Side-chain substitutions in an antibody Fv against TIC22

The target is the chloroplastic protein TIC22 from Pisum sativum: ATLTPNHVAKSLAGTSVYTVSNSDNEFVLMSDAEGAKSIGLLCFRQEDAEAFLAQVRSRKKEFRGGAKVVPITLDQVYMLKVEGIAFRFLPDPVQIKNALELRAANRGSFDGVPVFQSDLLVVKKKNKRYCPVYFSKEDLEYELSKVSRSSKGVGVSQHIMVGSFEDVLKKMELSEKSSGWEDLVFIPPGKKHSQHMQEVIA

The starting Fv, with its heavy chain (HC) and light chain (LC) each numbered sequentially, is: VH: EVQLVQSGAEVKKPGESLKISCKGSGYSFTKYQLGWVRQMPGKGLDWIGIIYPGDSETTYSPSFQGQVTMSVDKSITTAYLQWNSLKASDTAMYYCARLSEFDFFGMDVWGQGTLVTVSS VL: DIQMTQSPSSLSASVGDRVTITCRASQGIGTFLAWYQQKPEKAPKSLIHKAYSAQRGVPSRFSGSGSGTDFTLTISSLQPEDFATYYCQQYNSWPYTFGQGTKLEIK

Structure prediction before any mutation:
Amino acid sequence: ATLTPNHVAKSLAGTSVYTVSNSDNEFVLMSDAEGAKSIGLLCFRQEDAEAFLAQVRSRKKEFRGGAKVVPITLDQVYMLKVEGIAFRFLPDPVQIKNALELRAANRGSFDGVPVFQSDLLVVKKKNKRYCPVYFSKEDLEYELSKVSRSSKGVGVSQHIMVGSFEDVLKKMELSEKSSGWEDLVFIPPGKKHSQHMQEVIA
Amino acid sequence: EVQLVQSGAEVKKPGESLKISCKGSGYSFTKYQLGWVRQMPGKGLDWIGIIYPGDSETTYSPSFQGQVTMSVDKSITTAYLQWNSLKASDTAMYYCARLSEFDFFGMDVWGQGTLVTVSS
Amino acid sequence: DIQMTQSPSSLSASVGDRVTITCRASQGIGTFLAWYQQKPEKAPKSLIHKAYSAQRGVPSRFSGSGSGTDFTLTISSLQPEDFATYYCQQYNSWPYTFGQGTKLEIK
């Protein structure tokens, strides 16, 4: 059996992204390239959502008094995606830069939302293994610095793998139980993985 | 196949009027904005202005305010740039380009350009 | 108005070189920065929007980065077809403004 939507959603708990809502608390939607579909914009940085709000207000009179930036957690976003709502993420440009630096040999563009992982970080709790996946490279580096052996002998970035959040989600959705993909947990920016694990598992 | 197809080259004399066009196809014309950009010979790019076909609202760059008029005809998915009285300094290549609904993702499709030559 | 200053104004490079073009805004523009390529006597072609997002069909050797006031366009391995003038453009605040352009010549 493949992983359930609830399992995938739980792995995303606690991470906030930002969008714009109208005065009726409905998401402000954008057209896709052909104008055939409506897509919600989700920003990893609040200031990017504030910039989107400014664009919305300048363009449409009906939004000037009622539109606002609202937070939404990725587990909530995931369940809305399961219900058929289309979303587009706007990643943190610092993390895009980090992703491009880790892929220096490729030196190409990075498509999607970067996520970072290290095979040196595996958390065991109550006989269950968890593999933390970070939205912030800096947070991962902080946790790696606490594993003194890797920080002493080798540059921290040599133990960091980068991937696309969208690709990881797709693989989780297609994976069987016991494939290892069920052991992922996504770490919000600014949280230590031990703190987040308490909040998710407890 | 989103496309913007502009009208052909024009040769005019100072004082004449001119209306050039930009026809959009392959997308919902009223859900995107159209921008006009000027390129004088051998020079860079200048913004003229933006028009939103959904409500015909226009925003002009200050240096072009009062110098040109932007308009649309939604029924034929066509935008226009118009001069009442051309000057020799209006000699340039004029491009139309599509912008996202809220200007968030910049310009994504450009027309091929219309060369306007104004000489005695 | 937000002034956009590109560096260098022109450069010559060989096929296979890594090329970096910079663009500086006179005030913060977030990530509302686009890059365009214009070949002689052709319309501009959109390369990058949102400072770092490549347009569909743009070769992977083109990448953008930056936020705030300082931005770069990088071509990782220059090809003969990359001979062109490159423009940055801010679209954070009206009036939207272009950099003066960078002419890239292939040796």

None of these binders has been made or assayed, so every structure and every effect on binding is a computed prediction.

The first variant makes the substitution LC F32→Y in CDR-L1, where the phenylalanine rests against target A51. This is predicted to stabilize the complex greatly. The tyrosine keeps A51 and also reaches Q55 on the same target helix, probably because a polar-tipped ring suits a surface where a methyl group lies beside an amide. This variant becomes the template, the best design so far, on which further substitutions are made.

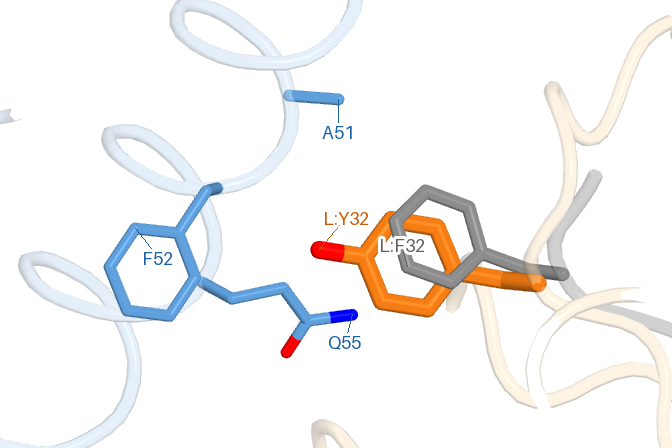
LC F32→Y is shown with target A51, F52 and Q55, with the old side chain in gray, the new one in orange and the target residues in blue. In every panel, a dashed line is a polar contact in that particular model; only those that persist from model to model count as bonds in the text.

HC F105→D replaces a CDR-H3 ring that lies against target M30, D32 and A33. The prediction is a strongly destabilized complex. The aspartate forms a salt bridge with target R88 but gives up the ring's packing. The ion pair apparently cannot repay that loss, and a carboxylate near target D32 may be unwelcome too. The template keeps its phenylalanine.

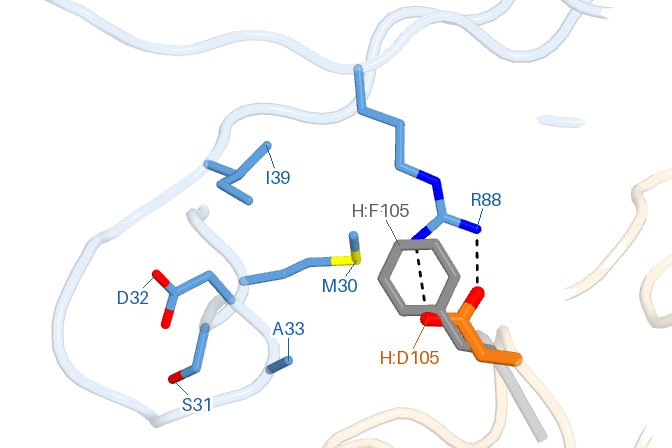
HC F105→D is shown with target M30, S31, D32, A33, I39 and R88.

In CDR-L2, LC K50→F exchanges a lysine that leans on L90, a residue in a target strand. Predicted stability is essentially unchanged. The phenylalanine touches target D48 as well as L90, so extra hydrophobic surface alone seems to buy little here. The substitution is not kept.

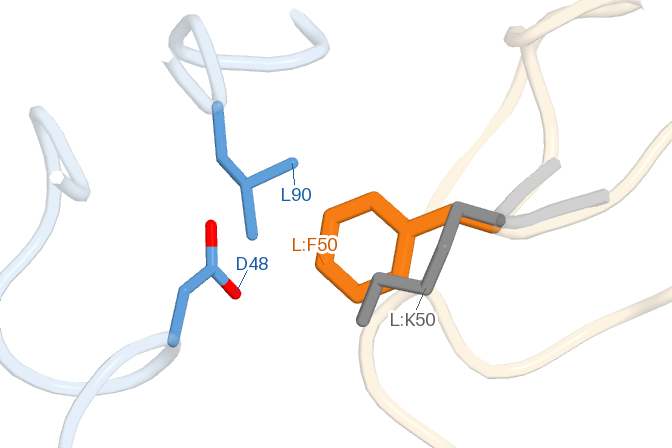
LC K50→F is shown with target D48 and L90.

LC K50→Y replaces the same lysine beside target L90. It is predicted to stabilize the complex and enters the template. The tyrosine still lies against L90, with no steady hydrogen bond to the target. Comparison with phenylalanine suggests that the hydroxyl matters, though the contacts do not show how.

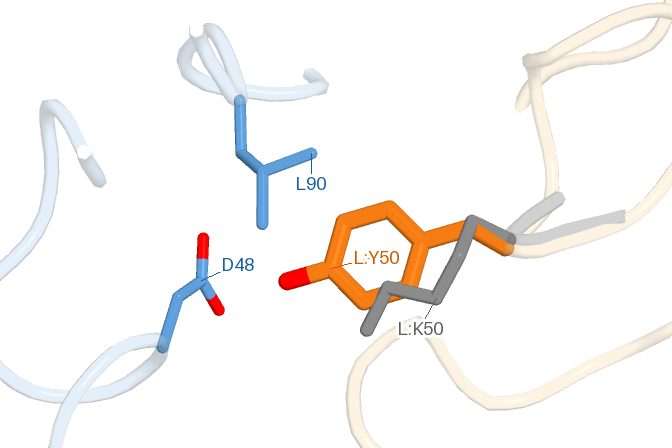
LC K50→Y is shown with target D48 and L90.

Next door, LC H49→S alters a framework histidine that hydrogen-bonds to target R88. A large destabilization is predicted, and the template stands. Serine makes no lasting contact with the target, and the Fv shifts its position. The side chain is probably too short to reach R88, a contact that may help to orient the antibody.

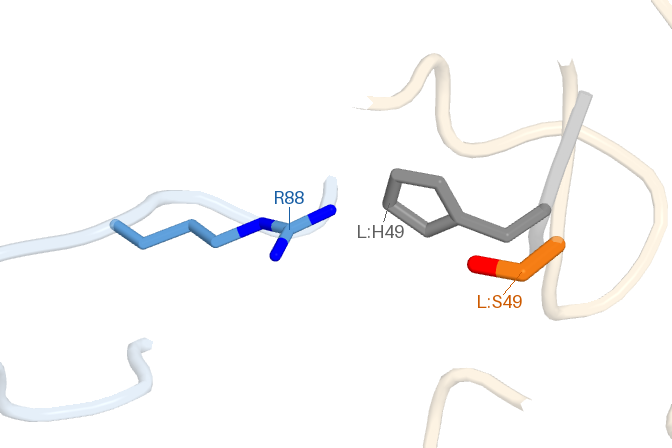
LC H49→S is shown with target R88.

HC I50→E puts an acid in CDR-H2, where the isoleucine only grazes target R59. The modelled complex is about as stable as before. The glutamate finds no steady partner on the target, a reminder that a nearby opposite charge does not guarantee a salt bridge. The isoleucine stays.

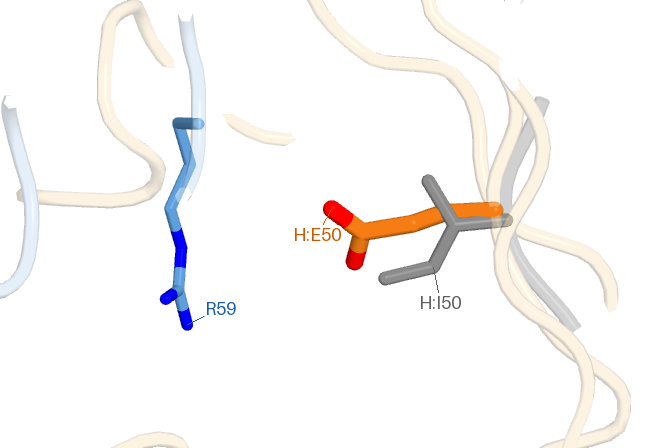
HC I50→E is shown with target R59.

LC H49→Y returns to the histidine that hydrogen-bonds to target R88. This variant is predicted to stabilize the complex and becomes the template. Tyrosine bonds to the same arginine, so the contacts alone do not explain the gain. Its larger ring may hold a hydrogen-bonding group more comfortably at a distance that serine cannot span.

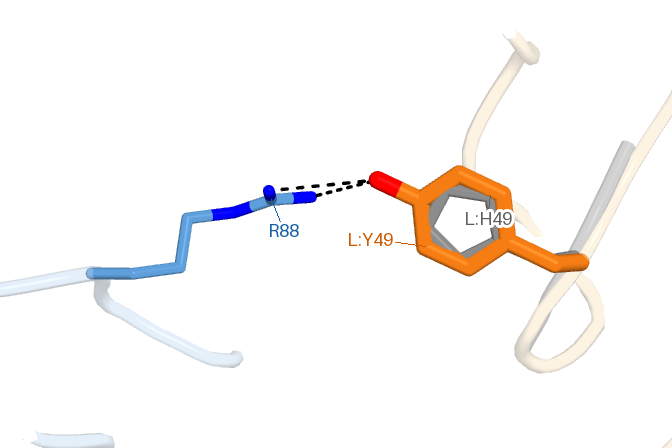
LC H49→Y is shown with target R88.

The next variant combines HC F105→W / LC Y52→V / LC N92→Y. In the template, HC F105 covers target M30, D32 and A33, and LC N92 in CDR-L3 brushes target Q55. LC Y52 in CDR-L2 lies across target P91, P93 and I96 and hydrogen-bonds to the P91 backbone. Together the substitutions are predicted to destabilize the complex severely, and none is kept.

HC W105 touches target M30 and R88 and bonds to the S31 backbone, while LC Y92 makes a backbone-mediated hydrogen bond with target Q55. LC V52 retains only target I96. Uncovering the prolines is a plausible cost, but the effects of the substitutions cannot be separated.

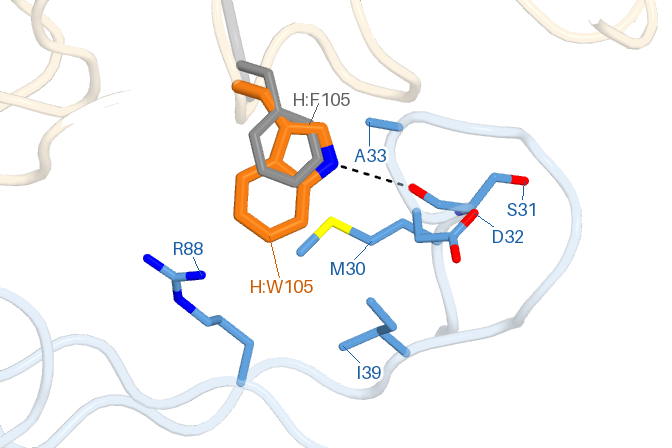
HC F105→W is shown with target M30, S31, D32, A33, I39 and R88.

HC Y32→Q / HC Q33→D / HC E57→D changes CDR-H1 and CDR-H2. HC Q33 rests on target R59, whereas HC Y32 only skims target S31 and G35, and HC E57 scarcely reaches target K61. The set has no appreciable effect on predicted stability and is left out. HC D33 forms a salt bridge with R59, and the other new residues make no steady target contact. Hydrogen bonds from LC Y96 to target R59 and from HC E101 to the target S31 side chain disappear, perhaps cancelling any gain.

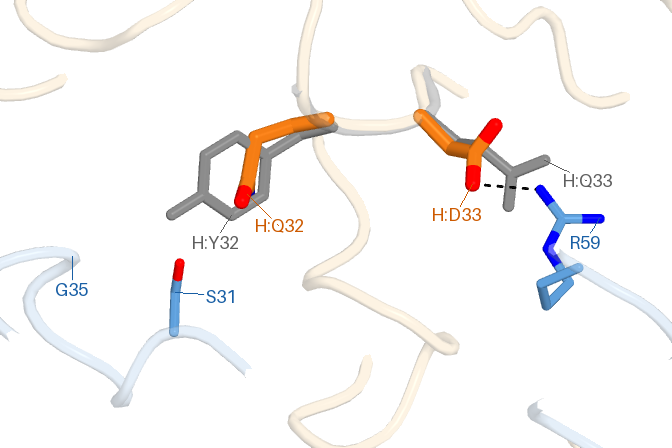
HC Y32→Q / HC Q33→D is shown with target S31, G35 and R59.

HC F104→I / HC F105→W / LC Y52→W exchanges three aromatic residues. HC F104 sits against target M30, L41 and L90, HC F105 against target M30, D32 and A33, and LC Y52 against target P91, P93 and I96. The complex is predicted to be far less stable, so the template is unchanged.

HC I104 trades target L90 for F52, and HC W105 leaves target M30 and A33 to lie on S31 and D32. LC W52 preserves the packing but loses the hydrogen bond to target P91. HC E101 also loses its hold on target M30 and the S31 backbone. A poorer fit of CDR-H3 may contribute, although no single substitution can be blamed.

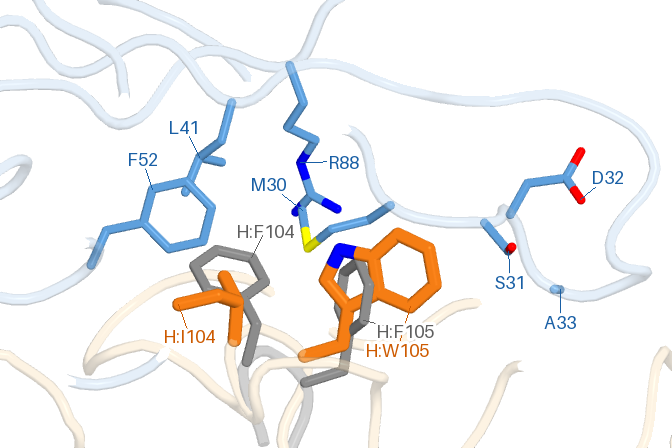
HC F104→I / HC F105→W is shown with target M30, S31, D32, A33, L41, F52 and R88.

Another variant carries HC Q33→W / HC F105→Y / LC A54→L. HC Q33 contacts target R59, HC F105 contacts target M30, D32 and A33, and LC A54 in CDR-L2 has no regular partner on the target. The combination is predicted to stabilize the complex slightly and becomes the template.

HC Y105 keeps the ring's packing and adds hydrogen bonds to the backbone of target S31 and A33. HC W33 lies on target R59, LC L54 reaches target S109, and HC D55 gains a salt bridge with target K61. Adding polar contacts without sacrificing packing may explain the small benefit, but the credit belongs to the set.

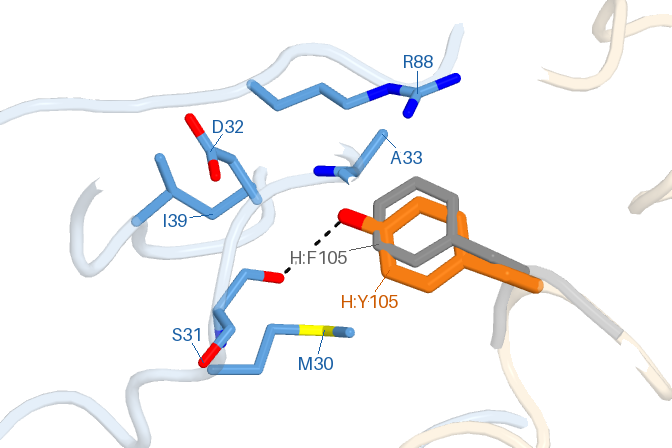
HC F105→Y is shown with target M30, S31, D32, A33, I39 and R88.

In HC F104→L / LC Y96→W, the outgoing phenylalanine touches target M30, L41, R88 and L90, and the CDR-L3 tyrosine hydrogen-bonds to target R59. A slight destabilization is predicted, and the pair is dropped. The leucine keeps the hydrophobic partners but loses R88, while the tryptophan makes only glancing contact with R59. Either loss could matter, and the retained packing may be why the cost is small.

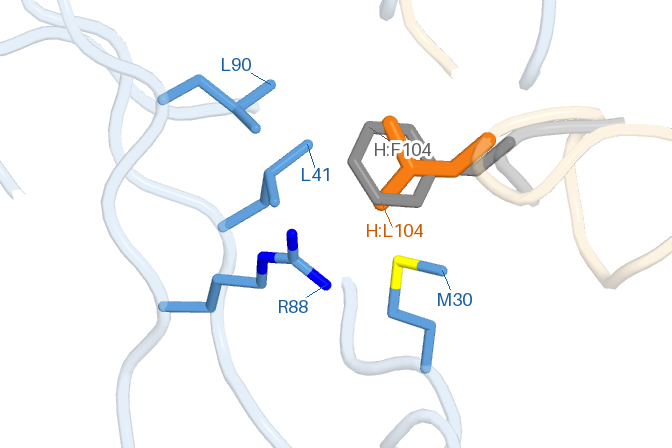
HC F104→L is shown with target M30, L41, R88 and L90.

HC E101→W / HC F104→L / LC Y49→I puts that leucine in different company. HC E101 in CDR-H3 lies against target M30 and bonds to the S31 backbone, HC F104 meets target M30, L41, R88 and L90, and LC Y49 both touches and hydrogen-bonds to target R88. This variant is predicted to destabilize the complex greatly and is not kept. The Fv cannot be placed reliably on the target, so its new contacts are unknown. Because the earlier leucine variant costs little, suspicion falls on the other substitutions, or on the combination.

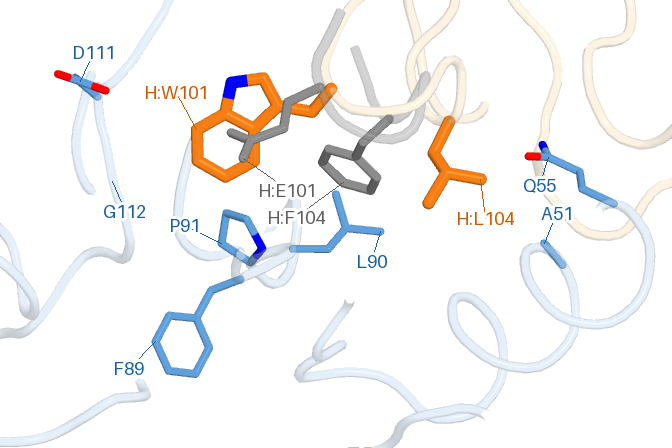
HC E101→W / HC F104→L is shown with the old binder overlaid on the new pose, beside target A51, Q55, F89, L90, P91, D111 and G112.

LC Y49→E substitutes an acid for the tyrosine that rests on and bonds to target R88. Predicted stability falls sharply, and the tyrosine stays. No dependable binding geometry emerges, so there is no evidence of a salt bridge. Taken with the histidine and serine results, this suggests that the position needs a hydrogen-bonding ring more than a complementary charge.

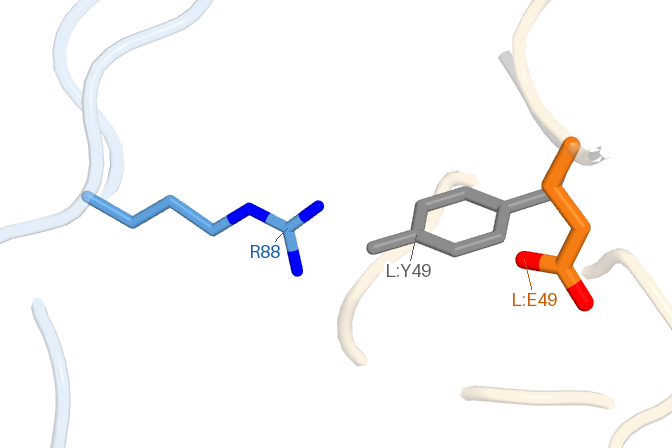
LC Y49→E is shown with target R88.

The best design overall carries HC Q33→W / HC F105→Y / LC F32→Y / LC H49→Y / LC K50→Y / LC A54→L, and is predicted to form a much more stable complex than the starting Fv.

Its sequence is: VH: EVQLVQSGAEVKKPGESLKISCKGSGYSFTKYWLGWVRQMPGKGLDWIGIIYPGDSETTYSPSFQGQVTMSVDKSITTAYLQWNSLKASDTAMYYCARLSEFDFYGMDVWGQGTLVTVSS VL: DIQMTQSPSSLSASVGDRVTITCRASQGIGTYLAWYQQKPEKAPKSLIYYAYSLQRGVPSRFSGSGSGTDFTLTISSLQPEDFATYYCQQYNSWPYTFGQGTKLEIK

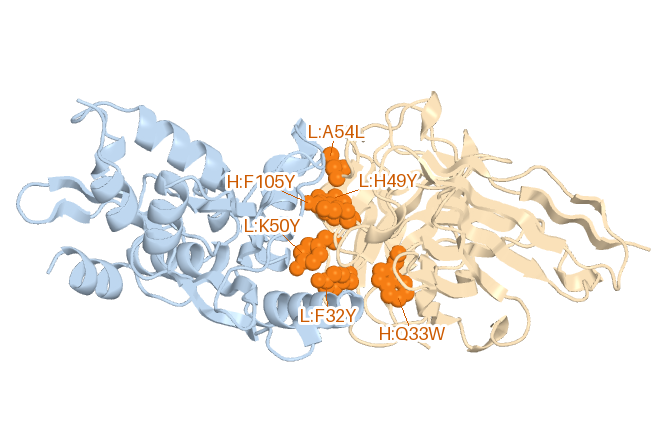
The whole final complex is shown with the target in pale blue, the binder in pale orange and the side chains that differ from the start as orange spheres.

Against TIC22, the predictions favor aromatic packing supported by hydrogen bonds. HC F102, F104 and Y105 gather around target M30, with HC F102 extending to target V28, F52, V56 and F63, and HC F104 to target L41 and L90. HC E101 and Y105 bond to the adjacent target backbone. Tyrosine is favored at LC 32 beside target A51 and Q55, at LC 49 against target R88 and at LC 50 on target L90, each on the evidence of a single substitution. Support is less direct for LC Y52 over the target prolines, and for HC W33, HC D103 and LC Y96 around target R59.

The predictions argue against a short or acidic residue at LC 49 and against aspartate at HC 105. They also disfavor combinations that put tryptophan at HC 105 while replacing LC Y52. Acids introduced near target R59 or R88 bring no predicted gain in these variants, and at R88 the favored partner is a ring that can both pack and hydrogen-bond.